# Substitutions in a nanobody against a DUF7344 protein

The target is the DUF7344 domain-containing protein from Halomicroarcula laminariae.

Target sequence: MTDQAIGYGPLFSVLAHPRRRALVVLLAIAPEGSLDLATAAHVLAVLEDGSGVSTKQVRNVRTSLKRSHQAPLQTADIVEYGTSRLERGPRFGAAVRAIAHAAEKPQTQQ

Starting nanobody, numbered sequentially: QVQLVESGGGLVQAGGSLRLSCAASGSNLSSYITGWYRQAPGKQRELVAAILGGVPIAYADSVKGRFTLSRDNAKNTVYLQMNSLKPEDTAVYYCNVSSDSDYWGQGTQVTVSS

Structure prediction before any mutation:
């Protein structure tokens, strides 16, 4: 059974969450195109809560990456979850472009 | 197809400055995450700095406060201003844009002498 093409709306809905956008960016700048889940959780926790983040805060983010974010990111084909590493999914490029466009200031229509 | 051309590398004494340029053609950089990476002999390639939508989003700890990343949309070019250079900054510097695929420039050598 093949998945049907995911429409435009699900991509924007998934990327509405700031942690998911930050994760996409981290995965985009990772030197090998993949990222250790523990590392992603640590970096995201620091980005959200500042330096000096506790091990408990990092574990909470790691749990959330698995429990809350995995299904939306995988279903939209943005991120693939392996055992301990995150990989770019088939629609990763579309996610990057959407985030990049949202980061630009509004422009005159042309 | 995105084509990237790096320039601005060279030999400089410690404490000096260089500005690297990454000029893109074939697509507008506003649709991509653009990064500078470097690789010294015998070491793995490492991220130096990255920019998204005109906003710098990451710097390696070793370069914070010394390097500044910026973008000129009119020239479709990303700049890496490198100040207070140290011998350990010696490396080949690569520009990368990331989206569906990674696109890499040819690299530009930066050599910092004591």

All structures and binding outcomes here are computer predictions, not measurements.

## Step 1: Y to R at position 32, I to M at position 33

These CDR1 substitutions are predicted to be damaging, so the starting nanobody remains the working design. Its I33 rests on target V25 and V96, while Y32 grazes target A100. The variant cannot be placed reliably; disturbing that hydrophobic patch may contribute, but either substitution could be responsible.

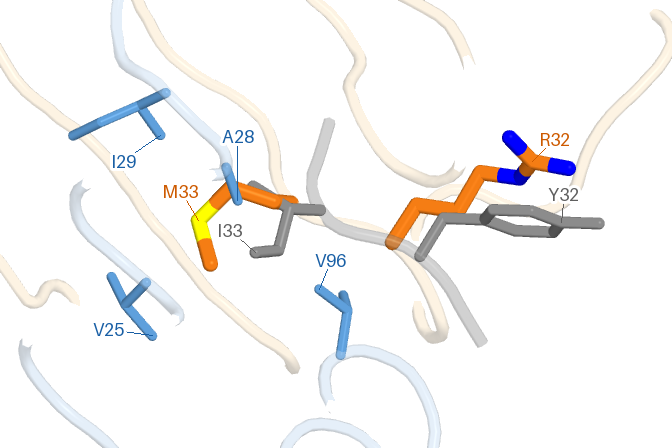
Y to R at position 32 and I to M at position 33 near target V25, A28, I29 and V96, with old side chains gray, new ones orange and target residues blue. Here and below, any dashes link polar atoms that lie close in one sampled model; the description keeps to bonds found in a majority of the models.

## Step 2: A to R at position 50, G to P at position 54

This CDR2 pair scores below the working design and is dropped. A50 and G54 lightly touch target I29 and E104, respectively. The variant has no dependable pose, but arginine might crowd a nonpolar spot, and proline might strain the loop.

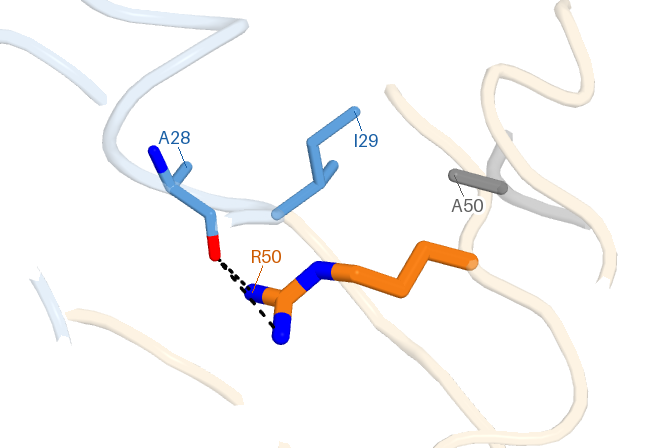
A to R at position 50, beside target A28 and I29.

## Step 3: S to L at position 30, L to I at position 52

The pair is predicted to be tolerated, with no gain, and is not kept. Where L52 meets target A100, I52 also reaches I99. Meanwhile, S30's packing against target E104 gives way to L30's glancing contacts with A100 and E104, so the effects may cancel.

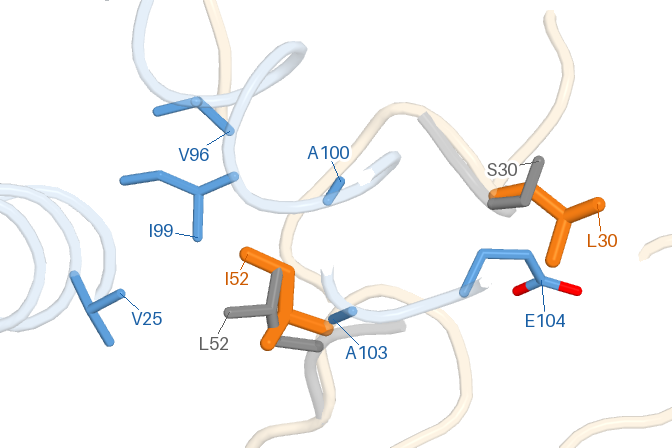
S to L at position 30 and L to I at position 52, with target I99, A100 and E104.

## Step 4: I to L at position 33

This substitution is computed to be unfavorable, and I33 stays. Its packing against target V25 and V96 is replaced by an uncertain pose. The side chains are isomers, so shape probably matters here as well as hydrophobicity.

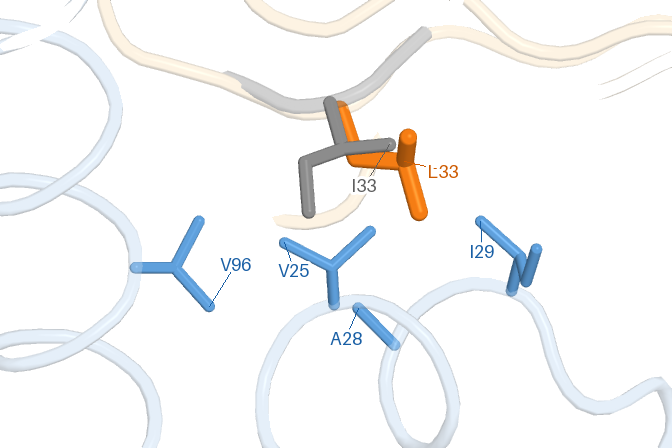
I to L at position 33, overlaid on the earlier pose near target V25, A28, I29 and V96.

## Step 5: L to I at position 52, S to V at position 98

Together these are predicted to boost binding, and both enter the working design. I52 again adds target I99 to its contact with A100. In CDR3, V98 trades serine's hydrogen bond to the backbone of target A28 for packing against that residue. Better nonpolar coverage is a plausible reason, though neither substitution is tested alone.

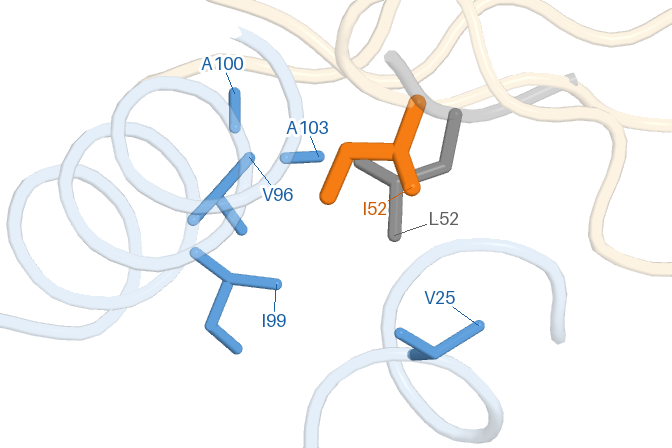
L to I at position 52, among target V96, I99, A100 and A103.

## Step 6: G to N at position 53

The variant is expected to be a weaker binder and is set aside. G53 skims target A100, A103 and E104, whereas the N53 variant has no trustworthy placement. There may be little room for a side chain against this helix end.

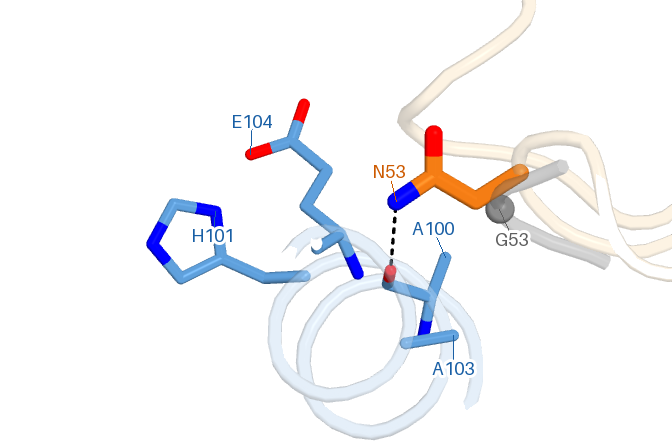
G to N at position 53, near target A100, H101, A103 and E104.

## Step 7: V to P at position 55

Proline is predicted to diminish binding, so V55 stays. Valine's faint contact with target A103 disappears, as does the salt bridge from framework R71 to target E104. That loss suggests proline shifts how CDR2 and its neighbors sit.

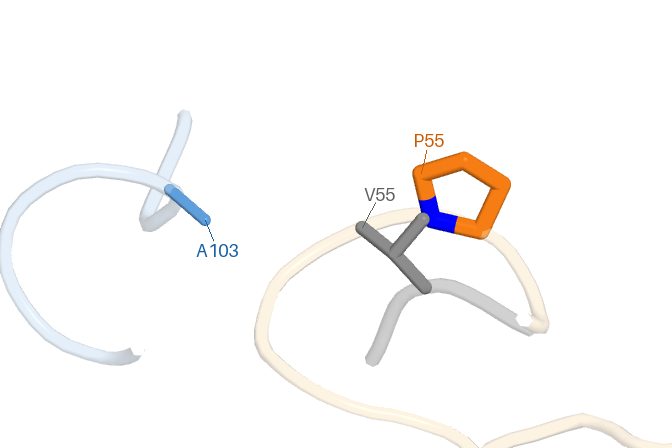
V to P at position 55, beside target A103.

## Step 8: V to Q at position 98

Glutamine scores below the working design and is rejected. V98 sits against target A28, but the variant's pose is unresolved. A longer polar side chain may fit poorly where compact serine and valine both find contacts.

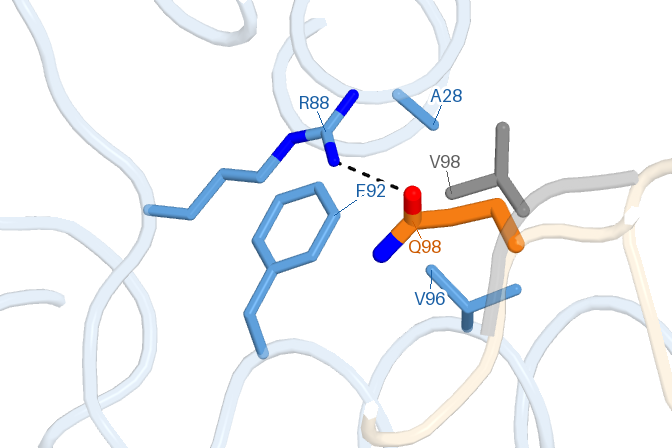
V to Q at position 98, with target A28, R88, F92 and V96.

## Step 9: I to L at position 52, D to E at position 100

This combination is computed to be unfavorable and is discarded. L52 keeps target I99 and A100 and adds A103. E100 preserves aspartate's salt bridge to target R97 and adds G93, while framework Y37 gains target P31. These contacts do not explain the decline.

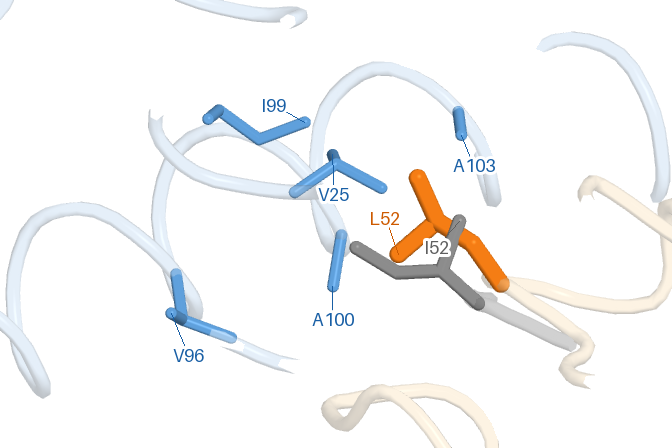
I to L at position 52, near target I99, A100 and A103.

## Step 10: S to G at position 30, I to F at position 52

The pair is predicted to be severely damaging and is dropped. S30 normally meets target E104, and I52 meets target I99 and A100; the variant cannot be positioned with confidence. An aromatic ring may be too bulky against the helix, and glycine may loosen CDR1.

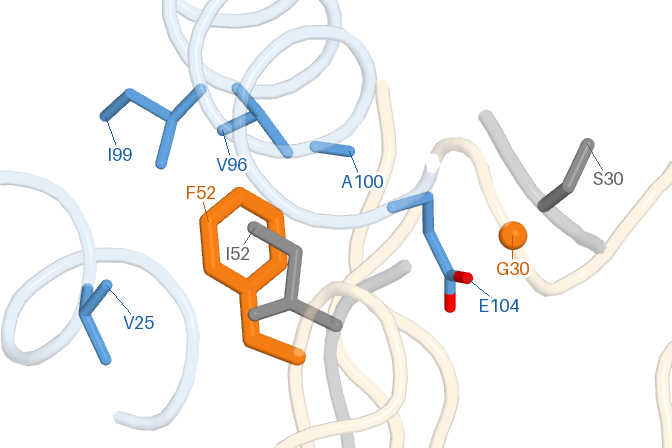
S to G at position 30 and I to F at position 52, with target I99, A100 and E104.

## Step 11: I to F at position 52, D to S at position 100

This variant scores far below the working design, which stands. It alters both I52, against target I99 and A100, and D100, paired with target R97, and yields no reliable pose. Phenylalanine is common to both steep drops, making it the likelier, though unproven, cause.

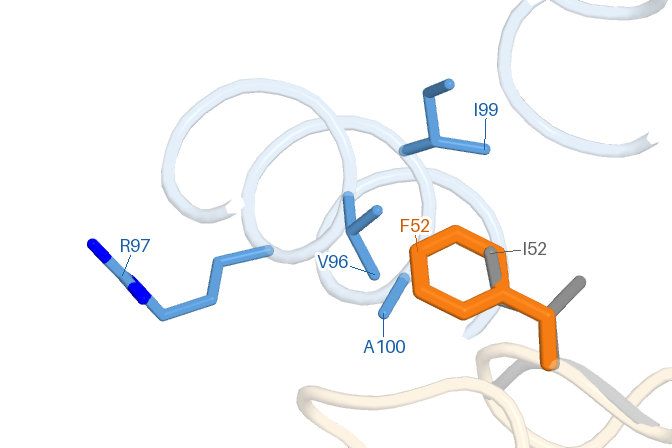
I to F at position 52, overlaid on the earlier pose near target V96, R97, I99 and A100.

## Step 12: Y to Q at position 32, D to E at position 100

These substitutions are predicted to diminish binding, and neither is kept. In the working design, Y32 lies against target R97 while D100 pairs with its charge. The variant's placement is uncertain, but it may lose useful aromatic packing against the arginine.

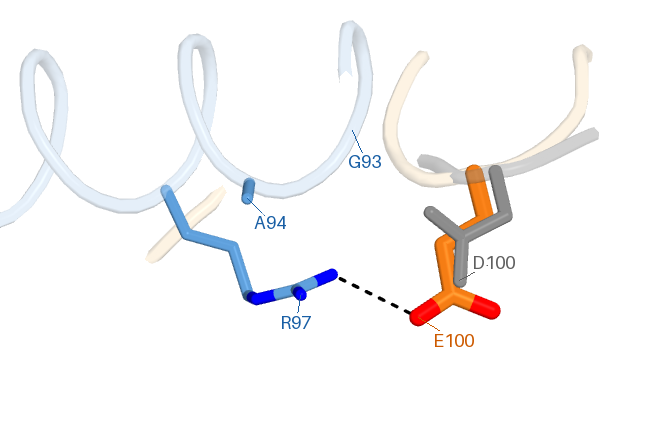
D to E at position 100, beside target G93, A94 and R97.

## Step 13: S to D at position 31

Aspartate is predicted to be advantageous and joins the working design. S31 only brushes target V96, R97 and A100, whereas D31 presses against R97 and hydrogen bonds to target H101. A carboxylate plausibly suits this patch, accepting a hydrogen bond near a positive charge.

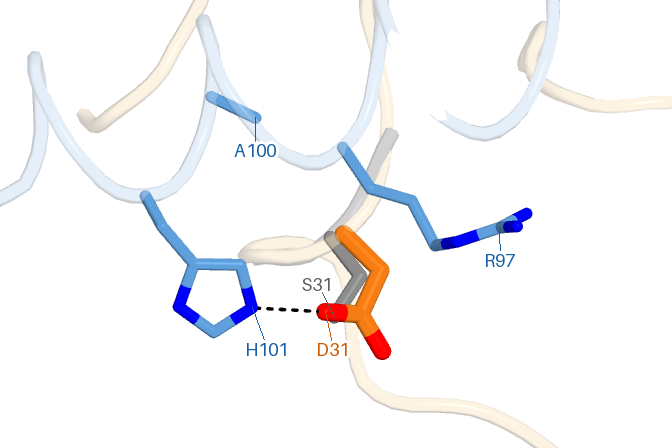
S to D at position 31, with target R97, A100 and H101.

## Step 14: S to P at position 30, S to T at position 99

The result is expected to be a much weaker binder, so both serines stay. P30 retains only a trace of serine's contact with target E104. T99 still grazes target F92 and G93 but no longer V96 or R97. Such modest changes hardly explain the drop, though both substitutions could restrict loop shape.

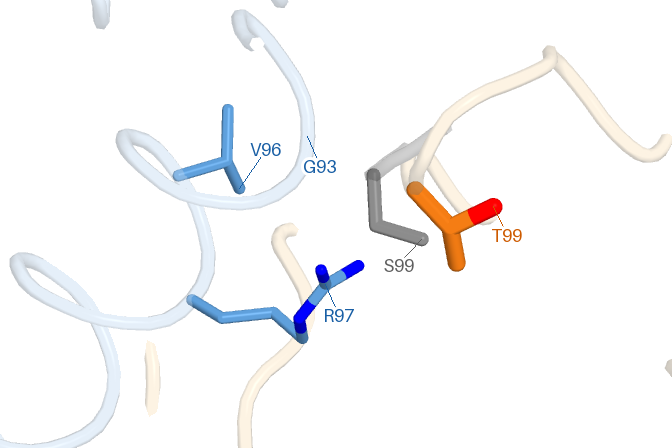
S to T at position 99, near target G93, V96 and R97.

## Step 15: D to G at position 100

Glycine is predicted to be tolerated, scoring about level, and is not adopted. The salt bridge to target R97 gives way to slight contacts with target R88 and G93, suggesting that this bridge contributes little overall.

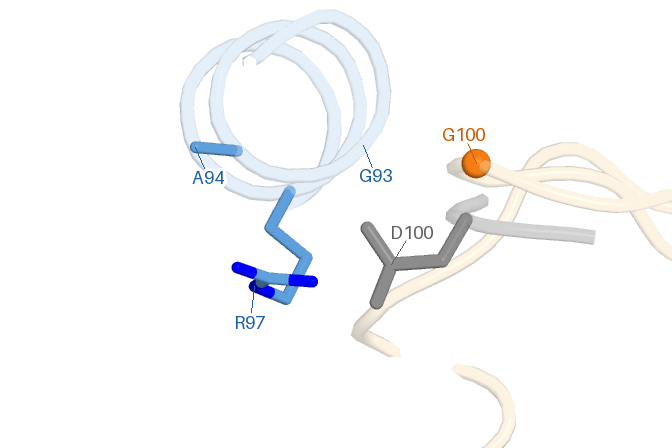
D to G at position 100, beside target G93, A94 and R97.

## Step 16: D to E at position 102

This substitution is computed to be favorable and is carried forward. Either acid forms a salt bridge with R88 on a target strand, but with E102, binder S99 also settles against target V96. The extra methylene may let CDR3 sit better while preserving the charge pair.

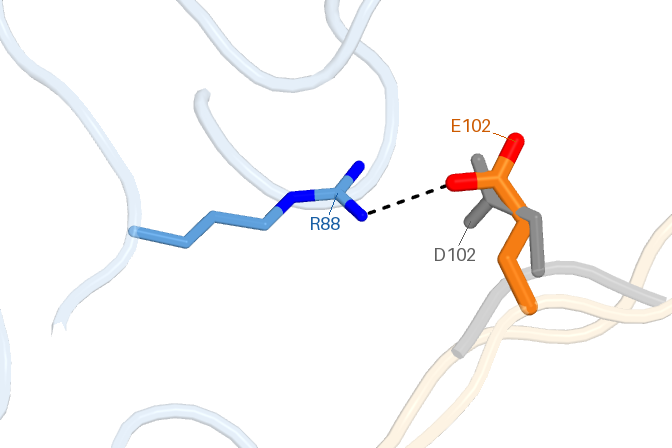
D to E at position 102, with target R88.

## Step 17: I to L at position 33, S to G at position 99

The pair scores above the working design and replaces it. L33 contacts target I29 instead of V25, A28 and V96. G99 only skims target F92, G93 and V96, and binder S30 loses its packing against target E104. The thinner contacts do not explain the gain. Since leucine alone is unfavorable in step 4, glycine or the substitutions adopted since may help accommodate it.

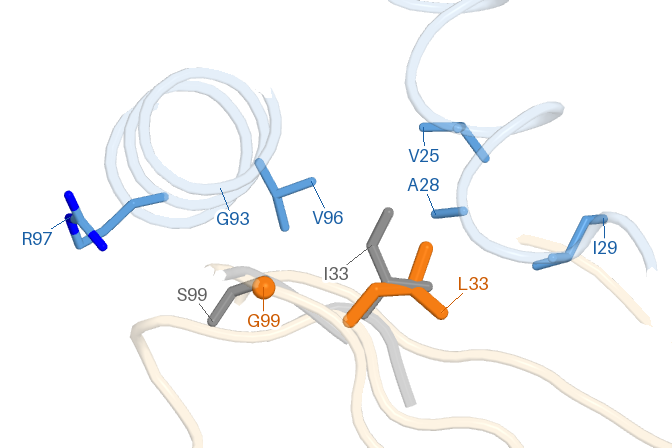
I to L at position 33 and S to G at position 99, with target V25, A28, I29 and V96.

## Step 18: L to V at position 33, S to G at position 101

Binding is predicted to get a boost, and both substitutions are kept. V33 lies against target A28, where leucine reached I29. Binder position 101 makes no lasting contact before or after, and D100 loses its bridge to target R97. Smaller valine may fit better, or glycine may relax CDR3; the effects are not separated.

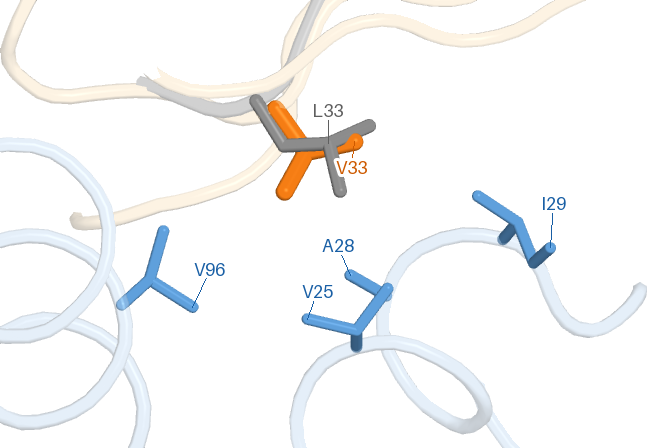
L to V at position 33, among target V25, A28, I29 and V96.

## The final design and what this target wants

Step 18 gives the best design, which scores far above the start and has a confidently predicted interface.

Final sequence: QVQLVESGGGLVQAGGSLRLSCAASGSNLSDYVTGWYRQAPGKQRELVAAIIGGVPIAYADSVKGRFTLSRDNAKNTVYLQMNSLKPEDTAVYYCNVVGDGEYWGQGTQVTVSS

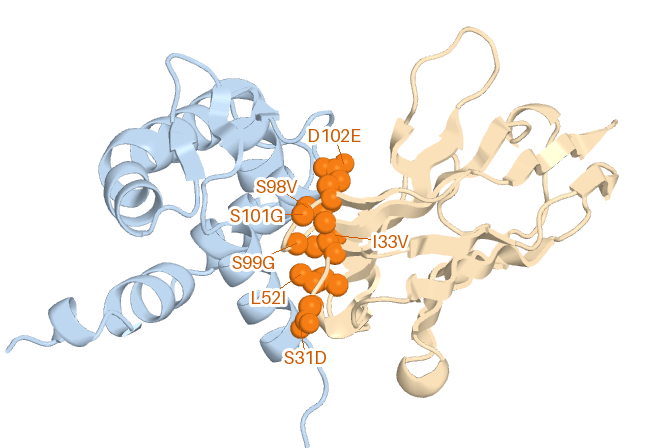
The final complex, with the target pale blue, the binder pale orange and side chains that differ from the start as orange spheres.

The predictions favor branched aliphatic side chains against the target's helices. Binder V33 and V98 cover target A28, with V98 also meeting R88. Binder I52 covers target I99 and A100, I57 meets target V25, and L47 meets target I29, whose backbone hydrogen bonds to binder Y37.

Around this core, they favor complementary charges: D31 by target R97 and H101, E102 with target R88, and R71 with target E104. The bridge from binder D100 appears dispensable, and glycines at binder positions 99 and 101 do well alongside the changes at 33.

They argue against asparagine at binder position 53, proline at 55 and glutamine at 98. Phenylalanine at 52, replacement of Y32, and the P30/T99 and R50/P54 combinations also look best avoided, although that evidence comes only from paired substitutions.